# Editing a minibinder against a YdhG-like domain-containing protein

Target, a YdhG-like domain-containing protein: MVEAKTKPSDVSPDLLIDQAEPSGRREDARVLKEIMDRVTGEEAVVWGPTMIGYGSYRYTYESGHSGEAMILGFAPRKASMSIYGLQTWAPEELLEQLGKTKLGRDCIWVGRFSSLNLEVLEELVRLAWSRRKELQAMFPGDA

Starting binder: RRRPLSPELVREVAERLGGWDSMNVPMLAFMAMSALDNEEEAEEIIEELSEDIREIFLEIYAALQ

Computed backbone of the complex, before any changes:
Amino acid sequence: MVEAKTKPSDVSPDLLIDQAEPSGRREDARVLKEIMDRVTGEEAVVWGPTMIGYGSYRYTYESGHSGEAMILGFAPRKASMSIYGLQTWAPEELLEQLGKTKLGRDCIWVGRFSSLNLEVLEELVRLAWSRRKELQAMFPGDA
Amino acid sequence: RRRPLSPELVREVAERLGGWDSMNVPMLAFMAMSALDNEEEAEEIIEELSEDIREIFLEIYAALQ
């Protein structure tokens, strides 16, 4: 028996974006998806219940168990747009030029994309995607 | 204190949870790290997870604080 979370084929990234609120979140999500679709050349996949991700890398633990995580992606959330996977490879200068953001260790939170330099955002996506093999190599068991 | 996302953190999470294979442990660890950095993110993630995954996530989240 498959739980709802374990049925990603029933959740469309486009439908997830269409359900985001408010309309500005939906507009910004469409912009970000277009950028990530174009830069990665991959189809977006829903991860967790609401994260839209591109690519994957896998971990294998010493026990022999394994799992996967997305290379990069985003989630249109109530409070902000959560953007994942960009900071590991981001030059500090580009992050400083990105615009109005809140930065965690990995996640970038953005209120509205009108406060961003979208060319910088696209470059950050491009850099992170270009380093996906290096990301995979950072984790044990990824031969 | 906050801990950076790393292979060691992912392994620690997996070991604490007894190596449950049916779960995507790296994604749960990634989500927990994001939640530690932003309480609003934490609240939304917790609300959105299914009941069985939420229980596991909360254990990870508490253990990493």

All structures and binding changes described here were predicted by a computational model, not measured.

## Helices 2 and 3 and their neighbouring loops

The first candidate combined the binder edits G19→N, E44→F and L49→S, and its predicted affinity was severely compromised. In helix 3, E44 had rested against target R77 and K78 and hydrogen-bonded to the target backbone at K78 and A79. In the binder's loops, L49 had touched target P49, while G19 had no lasting partner. The edited binder could not be placed reliably. Losing an acid beside basic residues plausibly hurt, but the edits were not separated.

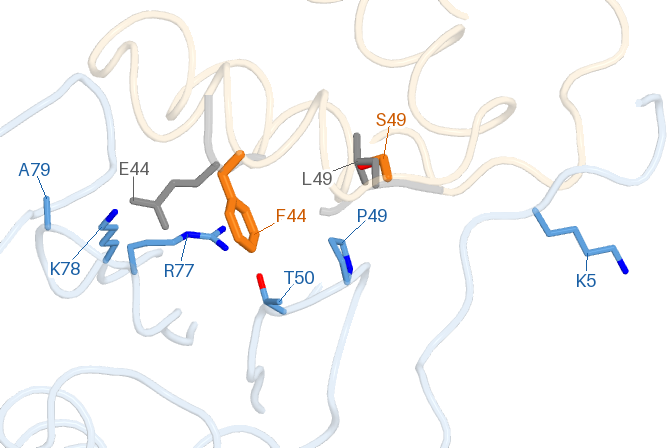
E44→F and L49→S, with old side chains in gray, new ones in orange and target residues, including P49, R77, K78 and A79, in blue. In every panel, a dashed line is a polar contact in that particular model; the description keeps to bonds found in a majority of the models.

Carrying V25→I in helix 2, the binder was predicted to attach less firmly. V25 had leaned on target Y61, and isoleucine left the binding arrangement uncertain. There may have been little room for an extra carbon beside that ring.

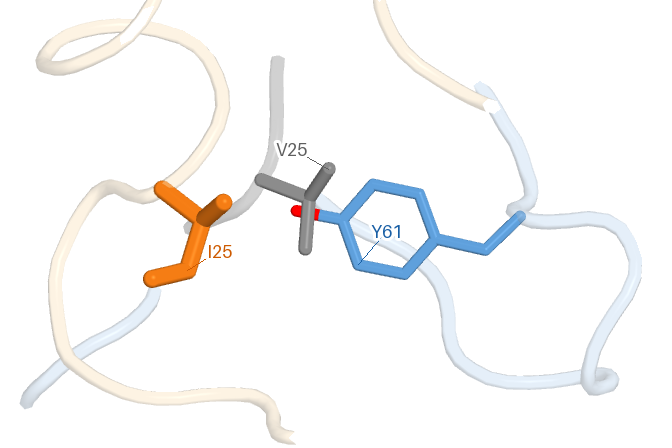
V25→I beside target Y61.

With E48→Q and L49→V together, computed binding went down. E48 had formed a salt bridge with target R77 and a hydrogen bond with target T50, next to L49's contact with target P49. No dependable complex emerged. Glutamine lacks the charge and valine has less reach than leucine, so either could have contributed. The starting sequence remained the working design.

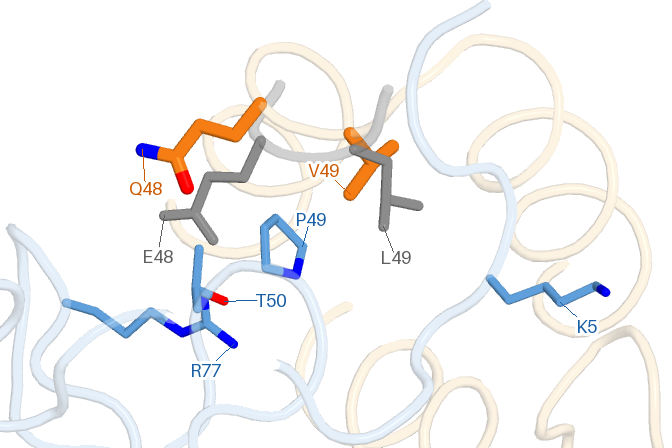
E48→Q and L49→V near target P49, T50 and R77.

## The N-terminal loop and the middle of helix 2

R2→Q appeared beneficial to predicted binding and entered the working design. Arginine in this binder loop had placed a positive charge close to target R105, whereas glutamine kept the contact without the charge. Binder R1 also gained contact with target L95 and hydrogen bonds to the target backbone at Q87 and A90, while binder R3 lost its backbone hydrogen bond to R105. Relief of repulsion was only a tentative explanation, since the surrounding contacts changed too.

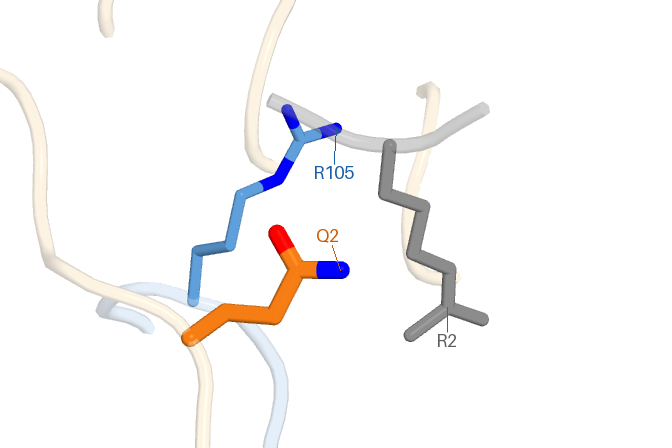
R2→Q beside target R105, with the old binder laid onto the new pose.

For F30→M in helix 2, predicted affinity improved, and the edit was kept. Phenylalanine had touched target M70, Y84 and D106, and methionine retained M70 and Y84. A flexible nonpolar chain may have fitted these neighbours better than a rigid ring that also pressed against an aspartate.

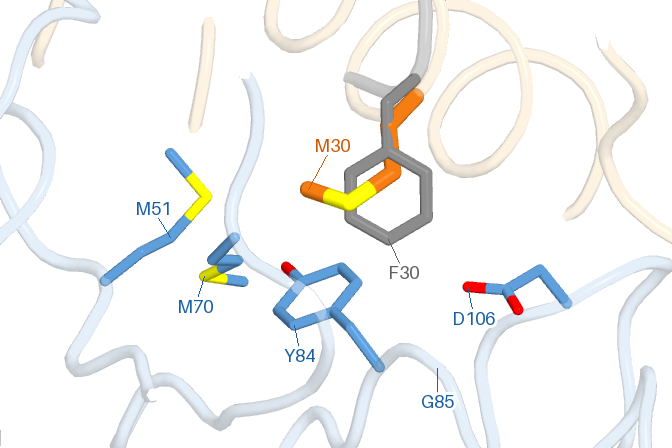
F30→M among target M51, M70, Y84 and D106.

With M31→V at the next position, the binder was expected to hold far less firmly. Both side chains reached target M51, but binder P26 lost target G67 and E68, and binder M30 lost target M70. New contacts from binder I45 and L49 did not compensate. Valine is shorter and branches close to the backbone, which may have altered how helix 2 sat.

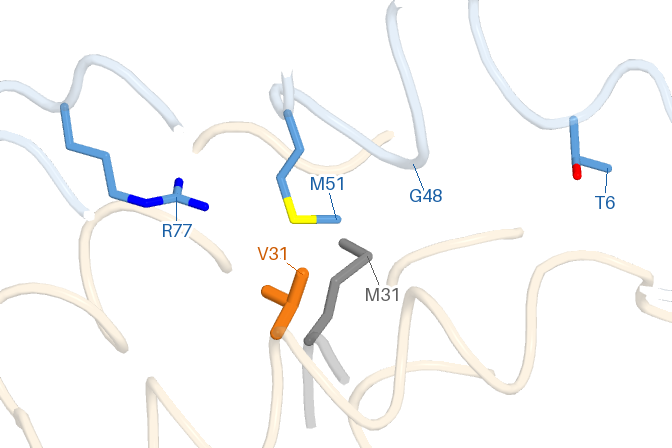
M31→V near target T6, G48, M51 and R77.

On trying M31→D, modelled binding fell sharply. Methionine's contact with target M51 gave way to a complex too uncertain to interpret. Aspartate is costly to bury, and both replacements suggested a need for a long, nonpolar, helix-friendly side chain. The working design kept M31.

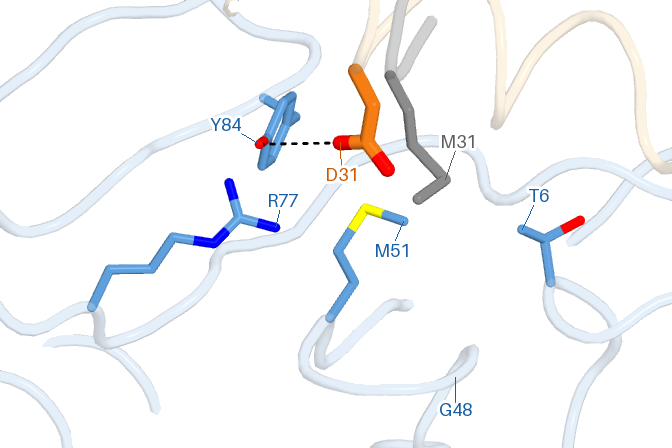
M31→D near target T6, M51, R77 and Y84.

The reversal Q2→R appeared inconsequential for predicted binding, so Q2 stayed. Glutamine by now had no persistent target contact, and arginine settled against target R105 without an evident penalty. This weakened the idea that repulsion alone explained the earlier gain.

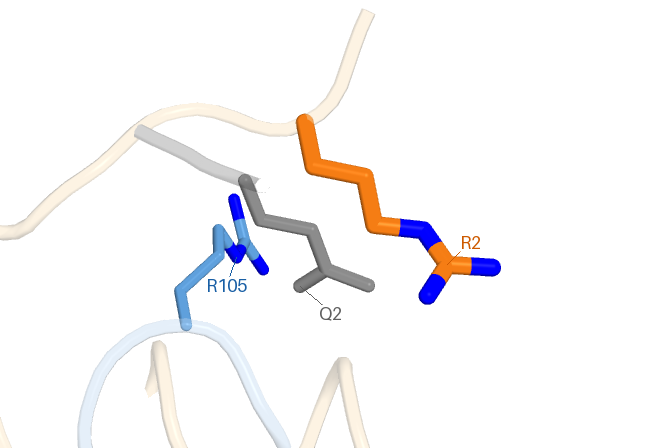
Q2→R beside target R105, with the old binder laid onto the new pose.

## Helix 1 and the ends of helix 2

For the pair V10→I and M33→L, computed affinity improved, and both edits were carried forward. In helix 1, I10 kept valine's contacts with target Y59 and F139. In helix 2, L33 lay against target R105 as methionine had, and binder M30 gained target M51. Isoleucine may have filled the space by the aromatic rings more fully, though neither edit was tested alone.

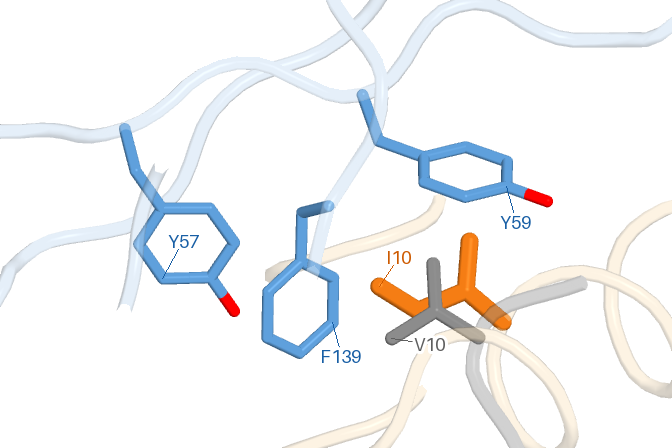
V10→I beside target Y57, Y59 and F139.

Carrying P4→E, M23→E and M27→L, the next candidate was predicted to attach more firmly and became the working design. E4 gave up proline's contact with target T88. M23's backbone had hydrogen-bonded to target Y61, whereas E23 formed a salt bridge with target K7 and a backbone hydrogen bond with target E68. L27 kept target W47, M51 and A69 while exchanging M70 for T6.

Elsewhere, binder S22 took up the bond to target Y61 and binder R3 regained target R105, while binder D21 and N24 lost contacts. The new charge pair beside a preserved hydrophobic patch offered a plausible reason, but the gain belonged to the edits as a group.

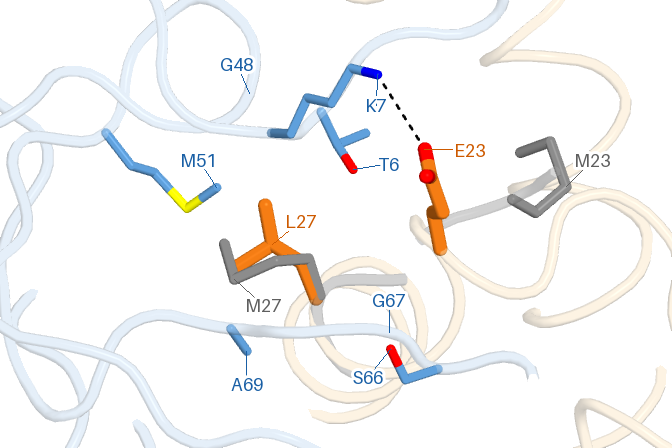
M27→L and M23→E near target T6, K7, M51 and A69.

## Around target T6 and the binder's N-terminal loop

With I53→D in helix 4, predicted binding dropped steeply. Isoleucine had rested on target T6, while aspartate found no stable partner. Among other shifts, binder E23 lost its salt bridge to target K7, although binder D21 and S34 gained contacts. I53, which was retained, may have helped position the target's N-terminal stretch.

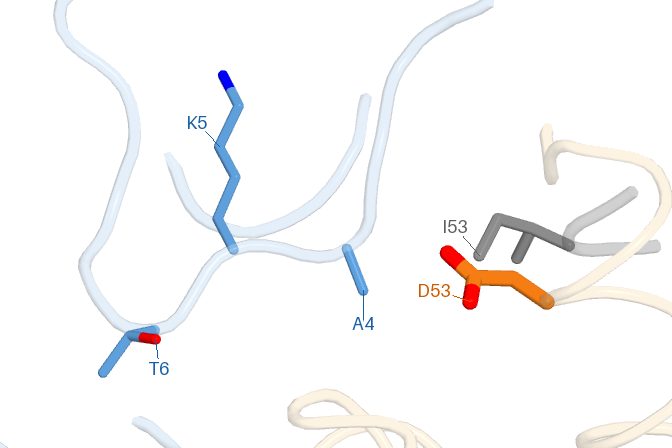
I53→D beside target A4, K5 and T6.

Q2→R, tried in this newer background, seemed to make little difference to modelled binding and was not adopted. Glutamine had only grazed target R105, and arginine made no consistent contact. Binder D21 gained target Y61, S63 and H65, while binder S22 stopped resting on Y61. Position 2 looked peripheral.

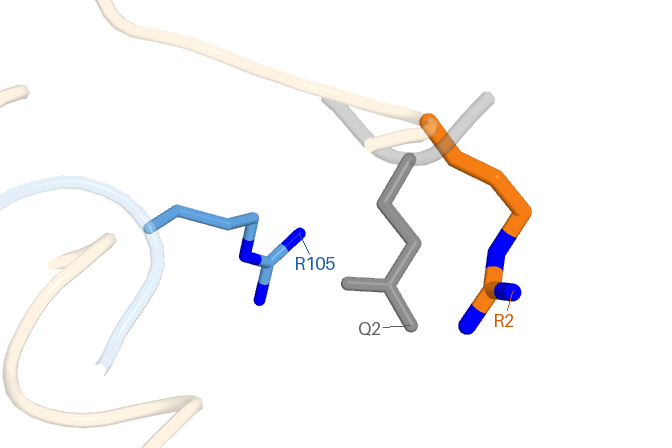
Q2→R near target R105.

For L27→V, predicted affinity was compromised, and leucine stayed. Valine still touched target W47 and A69 but no longer reached T6 or M51. The shorter side chain apparently could not span the patch as leucine or methionine had.

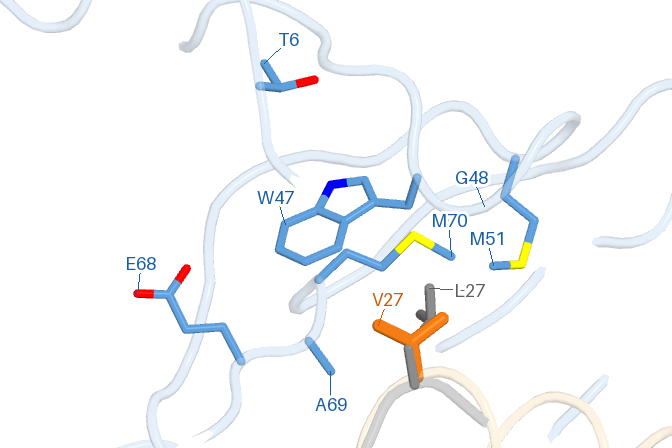
L27→V among target T6, W47, M51 and A69.

## Around target Y61 and K78

Bearing Q2→R, L5→F and S22→E, the binder was expected to attach less firmly, and none of these edits was kept. Position 2 still only brushed target R105. L5 had skimmed target Y57 and D106, while F5 settled against Y57 and F139. E22 lost serine's contact and backbone hydrogen bond with target Y61, which met binder E23 and V25 instead. E23 in turn lost target K7 and E68, and binder N24 lost target T6. This rearrangement may have outweighed the added aromatic contact, though no single edit could be blamed.

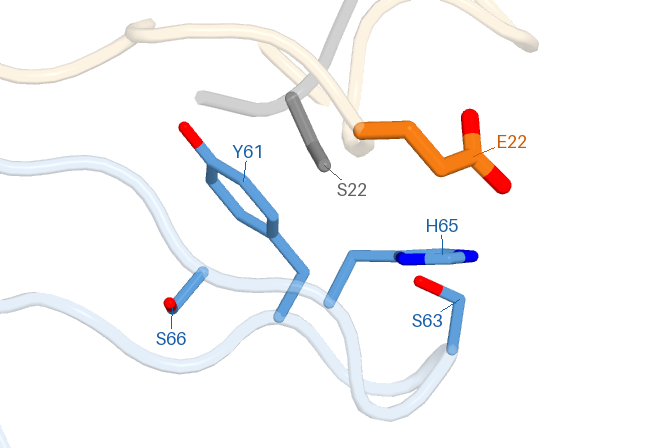
S22→E near target Y61, S63, H65 and S66.

After E47→K in helix 3, computed binding went far down. Glutamate had formed a salt bridge with target K78, and lysine found no regular partner. Reversing the charge probably replaced attraction with repulsion along this basic loop, so the working design kept E47.

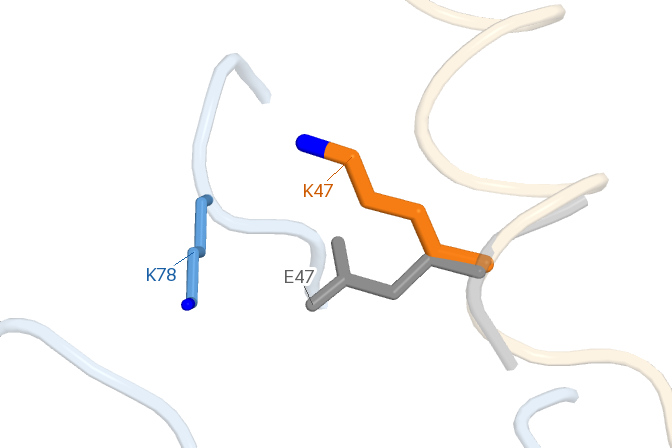
E47→K beside target K78.

Together, D21→P and E40→L appeared detrimental to predicted binding and were set aside. D21 had made only faint contact with target A4, whereas P21 lay against target H65. L40 touched target A79 as glutamate had, and binder V25 gained target Y61. These contacts did not explain the decline.

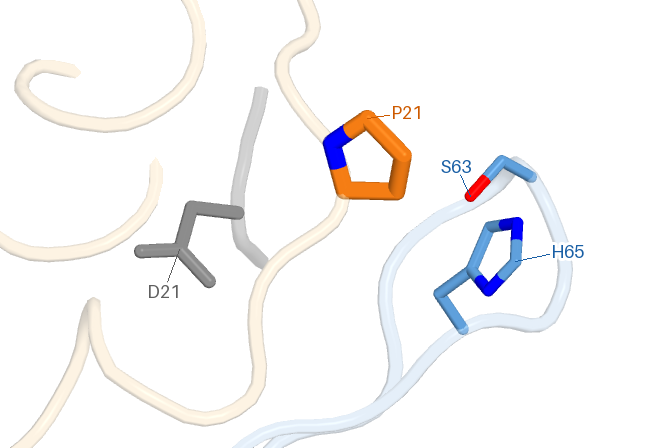
D21→P near target S63 and H65, with the old binder laid onto the new pose.

## The whole interface

The best design carried R2→Q, P4→E, V10→I, M23→E, M27→L, F30→M and M33→L. It was predicted to bind far better than the start, with a confidently modelled interface.

Final binder: RQRELSPELIREVAERLGGWDSENVPLLAMMALSALDNEEEAEEIIEELSEDIREIFLEIYAALQ

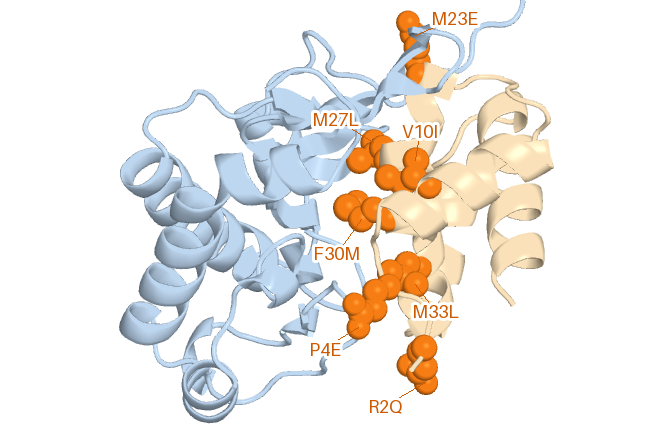
The final complex, with the target in pale blue, the binder in pale orange and side chains that differ from the start as orange spheres.

The predictions favored nonpolar side chains with enough reach along binder helix 2. L27, M30 and M31 gathered around target M51, with L27 also meeting W47 and M30 meeting Y84. On either side, binder I10 faced target Y59, Y61 and F139, and binder I53 met target T6.

They also favored acids opposite the target's basic residues: binder E23 with K7, D37 with R105, E41 and E48 with R77, and E44 and E47 with K78. Only E47 was tested alone, and the case for D37 and E41 rested on contacts only.

The clearest changes to avoid were valine at binder position 27 or 31, aspartate at 31 or 53, isoleucine at 25 and lysine at 47. Combined edits also cautioned against disturbing binder S22 beside target Y61 or removing acids from helix 3.